# Substitutions in a nanobody against UPF0250 protein BN874_200086

Target, the bacterial UPF0250 protein BN874_200086: MSDESLLQFPCDFPIKVMGASDPGFRALVVEQVLRHAPDLDDAQVRVRASSAGRYQSVTVIVHARDRAQLDAIYCDLSGHPQIKMVL

Starting nanobody: QVQLVESGGGLVQAGGSLRLSCAASGFTLSNYNGAWYRQAPGKQRELVAAIDAKGVTFYADFVKGRFTISRGNAKNTVYLQMNSLSVEDTAVYYCATRSISGSGIGPLYWGQGTQVTVSS

Predicted structure:
Amino acid sequence: MSDESLLQFPCDFPIKVMGASDPGFRALVVEQVLRHAPDLDDAQVRVRASSAGRYQSVTVIVHARDRAQLDAIYCDLSGHPQIKMVL
Amino acid sequence: QVQLVESGGGLVQAGGSLRLSCAASGFTLSNYNGAWYRQAPGKQRELVAAIDAKGVTFYADFVKGRFTISRGNAKNTVYLQMNSLSVEDTAVYYCATRSISGSGIGPLYWGQGTQVTVSS
């Protein structure tokens, strides 16, 4: 039942991205999103690091215009070798 | 209709264990990412654990090896085994899931929450 008819665009769509804790991970995630959402602002991005320093999460609240934009962002994120999980 | 129902919460003594269950209806969880979040009074909701469709898991740092997330695809259920509980784990625990298939990403669905209370 989670088909496309349940999403109304434009919308604020949160995506959480998990990866290794390294200084470039936030920038990597932001770069992927900017390719499809050039209006991305720093206020839309939140980072949480693990206390053991092994992993971090980056949450991006995407101002999604349509399904195609959202899917393109997801494809780029989920296909990136440094990204462990997209939630 | 899509529904997620959490169960297994309750009152437990510090050091004890609980197993939370998140039963899905209206869809099959095998093609979805599952996650557990929690929200304590006065705090923001925070990720506890996640599991993707391939079985890859992630745990928040405060878990420190005490919790295990798993999938029971035959029962259409995501589980959170919680051991060595402390008062700091007292919160409402929420199950969340999202369709992840091919190039598509779907909306995030939430359960109603189950209370976990750890007494000293």
């Amino acid at each position: 039942m989670s088909d496309e008819s349940l999403l109304q665009f434009p919308c604020d769509f949160p995506i959480k991205v998990m990866g290794a804790s390294d200084p470039g991970f936030r920038a990597l995630v932001v770069e992927q999103v900017l390719r499809h959402a050039p209006d991305l602002d720093d206020a839309q991005v939140r980072v949480r690091a693990s206390s053991a320093g092994r992993y971090q999460s980056v949450t991006v609240i995407v101002h999604a215009r349509d399904r195609a934009q959202l899917d393109a962002i997801y494809c780029d994120l989920s296909g990136h070798p440094q990204i462990k999980m997209v939630l | 209709q899509v529904q997620l129902v959490e169960s297994g919460g309750g009152l437990v003594q510090a050091g004890g264990s609980l197993r939370l269950s998140c039963a899905a209806s209206g869809f099959t969880l095998s093609n979805y990412n599952g996650a557990w979040y929690r929200q304590a009074p006065g705090k923001q909701r925070e990720l506890v654990a996640a599991i993707d469709a391939k079985g890859v898991t992630f745990y928040a740092d405060f878990v420190k090896g005490r919790f295990t997330i798993s999938r029971g695809n035959a029962k259409n259920t995501v589980y959170l085994q919680m051991n060595s509980l402390s008062v700091e784990d007292t919160a409402v625990y929420y199950c969340a899931t999202r369709s992840i298939s091919g190039s598509g990403i779907g909306p995030l669905y939430w359960g109603q929450g189950t209370q976990v209370t750890v007494s000293s």

The site centres on target strands bearing F13, M18, Y55, M85 and L87, a helix bearing R67, L70 and Y74, the acidic N-terminal stretch and a loop around S51. Numbering is sequential along each chain, with no antibody scheme applied.

All structures and binding outcomes here are computed, not measured. Each variant is compared with the incumbent, the best design so far.

## Variant 1: I105Q

Adding I105Q to the binder is predicted to weaken binding. In CDR3, I105 lies against target F13, L70 and Y74, and its backbone hydrogen-bonds to target R67. Glutamine gives no reliable pose, plausibly because its polar amide suits this hydrophobic patch poorly.

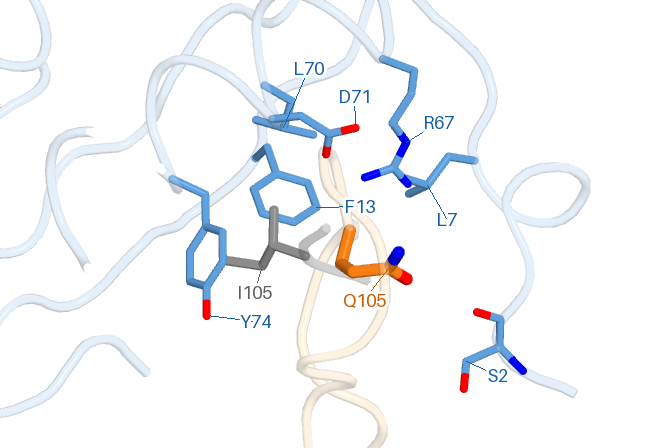
I105Q laid onto the earlier pose near target F13, L70 and Y74, with the old side chain gray, the new one orange and target residues blue. In every panel, a dashed line is a polar contact in that particular model; the description keeps to bonds found in a majority of the models.

## Variant 2: I105D

Modelled with the target, the I105D variant seems a far weaker binder. It cannot be placed with confidence. Burying a charge beside target F13 and Y74 probably costs even more than burying an amide. I105 stays.

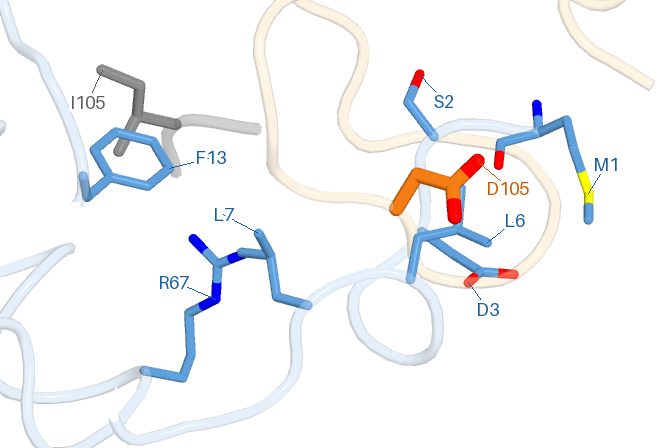
I105D laid onto the earlier pose, with target L7, F13 and R67.

## Variant 3: R98M

The R98M variant is expected to bind less strongly than the incumbent. R98, in CDR3, rests against target F13 and L87 and hydrogen-bonds to the target backbone at P14 and L87. Methionine yields no trustworthy pose. It offers a long nonpolar chain but cannot donate those bonds, which may explain the loss.

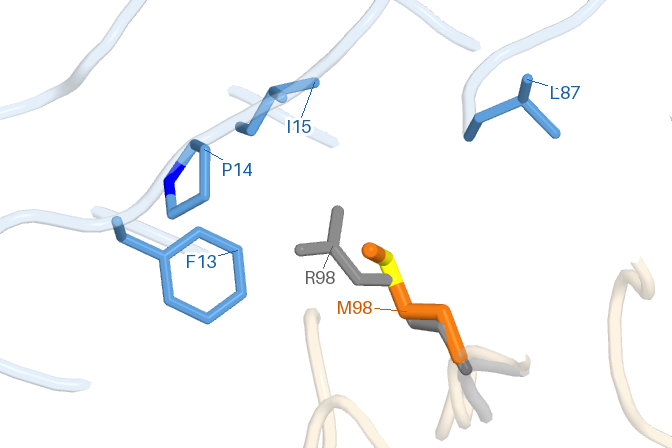
R98M laid onto the earlier pose, with target F13, P14 and L87.

## Variant 4: F58R

Predicted affinity after F58R is sharply reduced. The ring of F58, in CDR2, sits against target M18 and Y55. The variant's placement is uncertain, but a flexible, charged side chain is probably a poor match for that largely nonpolar surface.

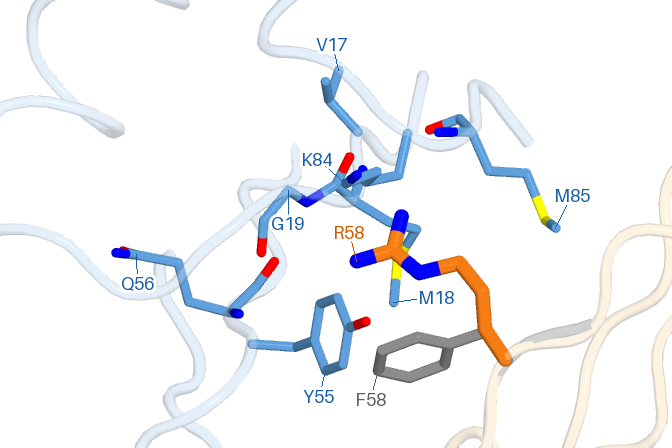
F58R laid onto the earlier pose, with target M18, Y55 and M85.

## Variant 5: R98K

With R98K, computed binding worsens. No dependable pose emerges, although lysine keeps the positive charge. Taken with methionine, this suggests that the target backbone at P14 and L87 needs arginine's broad, hydrogen-bonding guanidinium group. R98 stays.

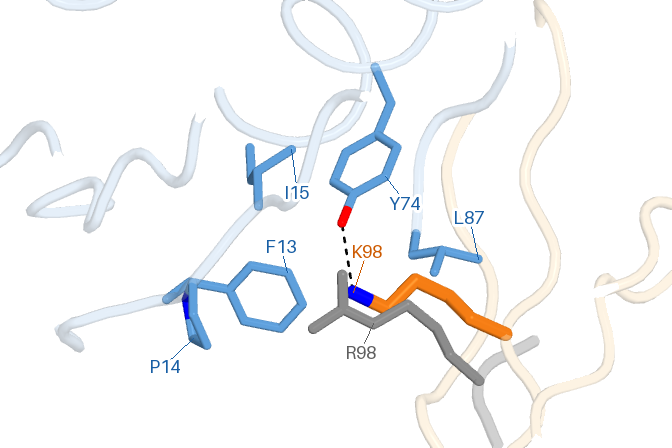
R98K with target F13, P14 and L87.

## Variant 6: F58Y

Judged against the incumbent, F58Y diminishes predicted binding. Tyrosine preserves the ring that meets target M18 and Y55, yet the complex is no longer confidently modelled. Its hydroxyl may lack room or a polar partner.

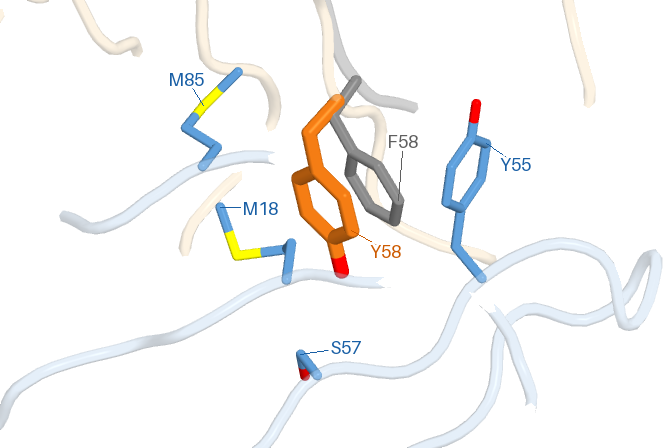
F58Y with target M18, Y55, S57 and M85.

## Variant 7: I100V

Adding I100V is expected to make binding tighter. Both side chains at this CDR3 position lean on target Y74, so the contacts do not explain the gain. The shorter valine may simply fit more easily. This variant becomes the incumbent.

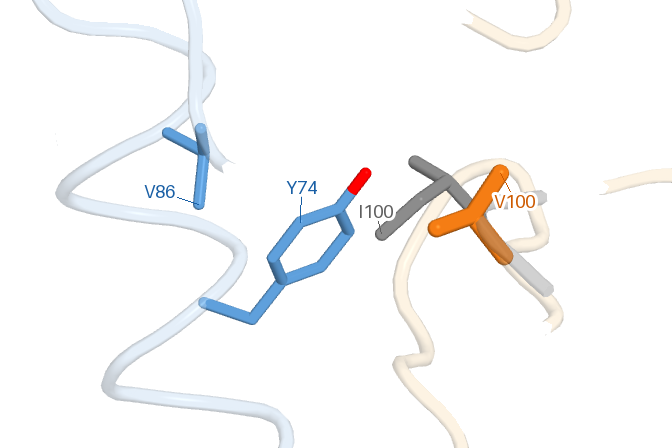
I100V with target Y74 and V86.

## Variant 8: S101R

Modelled in the complex, the S101R variant seems about equal as a binder. S101, in CDR3, only grazes target E4, whereas arginine lies along it and forms a salt bridge. The cost of desolvating and ordering the pair may cancel the attraction. The substitution is not kept.

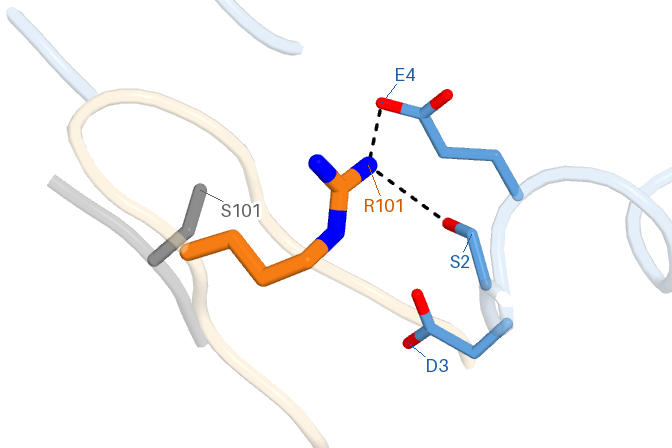
S101R with target S2, D3 and E4.

## Variant 9: Y109R

The Y109R variant is predicted to bind about as strongly as the incumbent. A marginal CDR3 contact with target L6 gives way to a salt bridge with target D3, which binder Y32 and P107 now also touch. Again, a charge pair near the target's N-terminus seems to add little. Y109 stays.

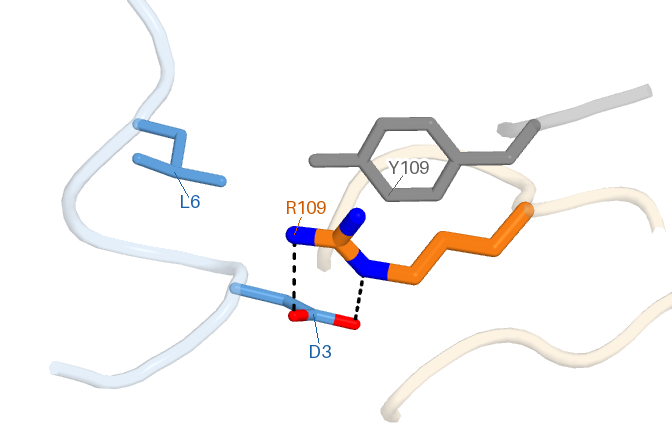
Y109R with target D3 and L6.

## Variant 10: L108Y

Computed affinity after L108Y is essentially unchanged. L108, in CDR3, has no persistent target contact. Tyrosine reaches target L87, and binder P107 meets target D3, but the added contact brings no evident benefit and leucine is retained.

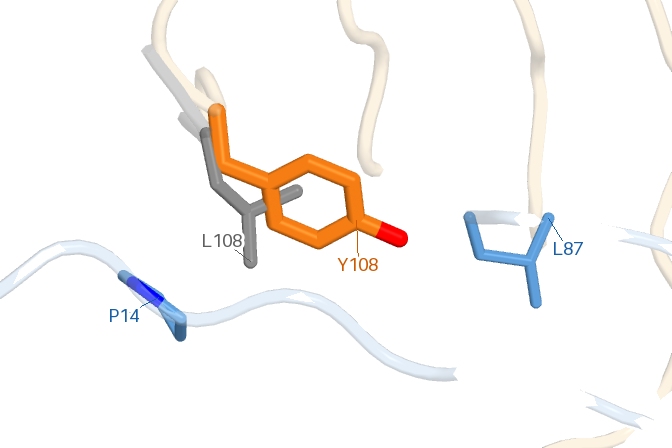
L108Y with target P14 and L87.

## Variant 11: F58D

With F58D, predicted binding worsens greatly. In the incumbent, F58 touches target M18, Y55, K84 and M85, while aspartate leaves the pose unresolved. Both charges fare much worse than tyrosine, which suggests that this surface favors a wholly nonpolar ring. F58 stays.

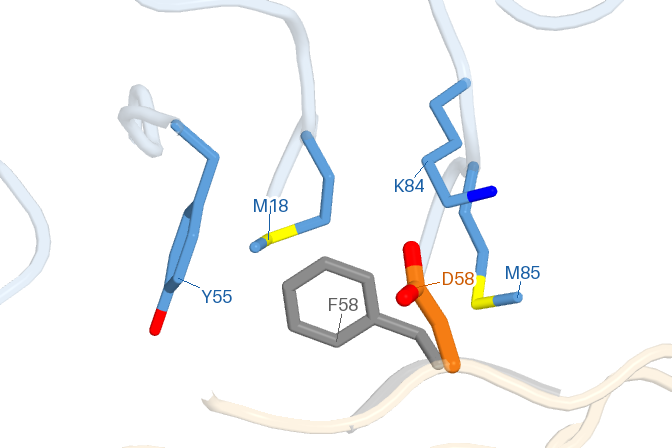
F58D laid onto the earlier pose, with target M18, Y55, K84 and M85.

## Variant 12: L108D

Against the incumbent, L108D greatly diminishes modelled binding. Leucine has no lasting target contact to lose and the variant has no reliable pose, so contacts offer no explanation. Since tyrosine is tolerated, a bulky hydrophobic residue may support the shape of CDR3.

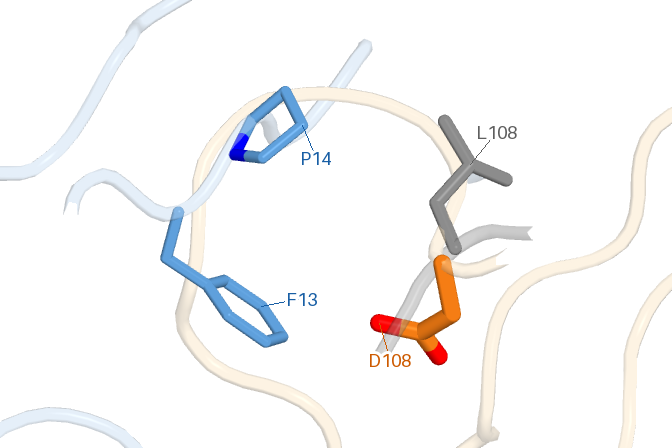
L108D laid onto the earlier pose, with target F13 and P14.

## Variant 13: G106V

Adding G106V is predicted to make binding weaker. G106, in CDR3, brushes target E4 and F13, and valine makes similarly faint contact with target F13 and R67. The binder shifts: its D61 gains contact with target S50, while its Q44 loses a hydrogen bond to target R48. The loop may need glycine's small size or backbone freedom.

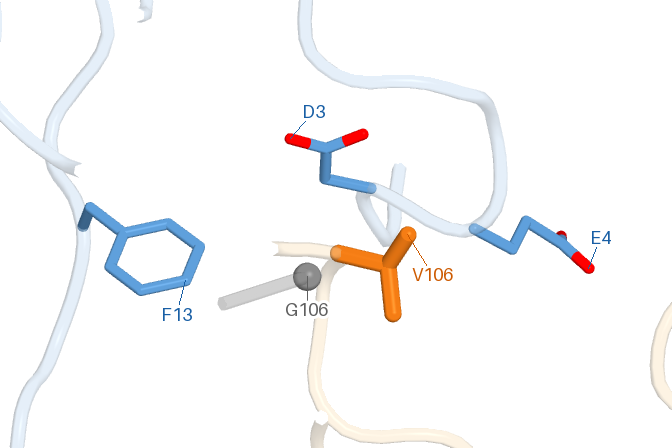
G106V with target D3, E4 and F13.

## Variant 14: G106R

As modelled, the G106R variant appears a far weaker binder. Despite the nearby acidic target E4, arginine finds no convincing placement. This fits the inference that the position has little tolerance for a bulky side chain. G106 stays.

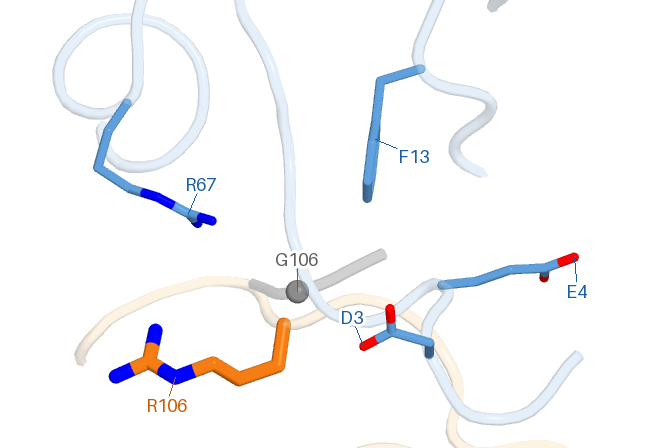
G106R with target D3, E4, F13 and R67.

## Variant 15: V56T

The V56T variant is expected to bind more strongly than the incumbent. In CDR2, valine hardly reaches target M85, whereas threonine settles against it. Target L87 trades contact with binder L47 for binder N33, and binder P107 meets target D3. Threonine keeps valine's branched shape, and its hydroxyl may suit a partly exposed position. V56T is carried forward with I100V.

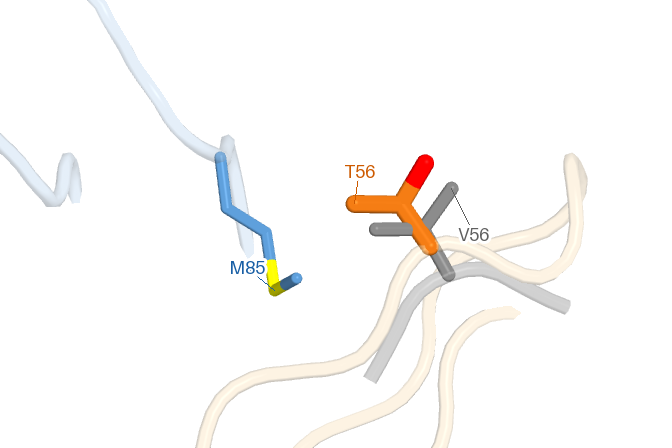
V56T with target M85.

## Variant 16: T56L

Predicted affinity after T56L is much reduced. Leucine contacts target K84 instead of M85, and the binder moves. Its L47 gains target K16 and L87, and its A50 gains target M85. However, binder N33 and Y37 lose target L87 and K16 respectively, and the backbone of binder R45 loses its hydrogen bond to target R48. A side chain longer than valine or threonine seems to disturb the wider interface. T56 stays.

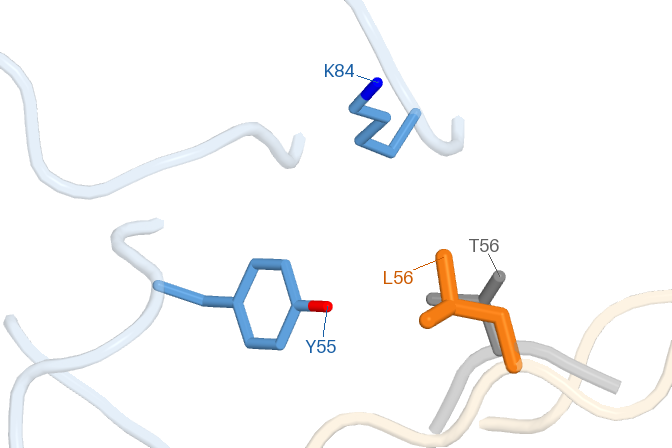
T56L with target Y55 and K84, the old binder laid onto the new pose.

## Variant 17: G104Y

With G104Y, computed binding improves. G104, in CDR3, only skims target E4, R67 and D71. Tyrosine lies against target E4 and R67 and hydrogen-bonds to target D3. Binder I105 gains contact with target I15, while binder S99 loses a hydrogen bond to target E4. The ring probably fills unused space, outweighing that loss. G104Y is kept.

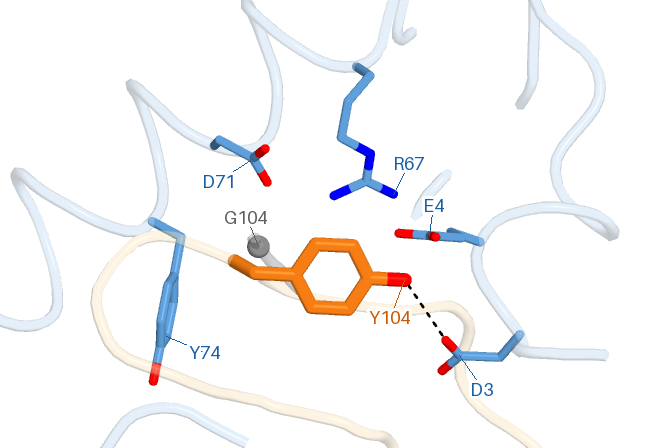
G104Y with target D3, E4, R67 and D71.

## The resulting design

The best design carries V56T, I100V and G104Y. It is predicted to bind far better than the start, with moderate confidence in the modelled interface.

Final nanobody: QVQLVESGGGLVQAGGSLRLSCAASGFTLSNYNGAWYRQAPGKQRELVAAIDAKGTTFYADFVKGRFTISRGNAKNTVYLQMNSLSVEDTAVYYCATRSVSGSYIGPLYWGQGTQVTVSS

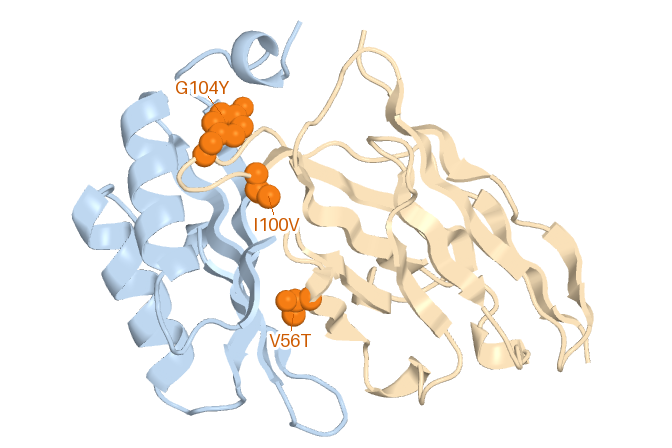
The final complex, with the target pale blue, the binder pale orange and the side chains changed by V56T, I100V and G104Y as orange spheres.

## What this target wants from a binder

The predictions favor nonpolar anchors: binder F58 against target M18, Y55 and M85, and binder I105 against target F13, I15 and Y74. They also favor arginine at binder position 98, bonded to the target backbone at P14 and L87. The framework adds polar contacts, untested here, from binder Q44 and R45 to target R48 and from binder D61 to target S50, A52 and R54.

Around those anchors, the preferred binder has compact, branched T56 and V100, a tyrosine at 104, glycine at 106, and leucine or tyrosine at 108. The predictions argue against polar or charged replacements at 58 and 105, methionine or lysine at 98, leucine at 56, bulk at 106 and aspartate at 108. New salt bridges to target D3 or E4 bring no clear predicted gain.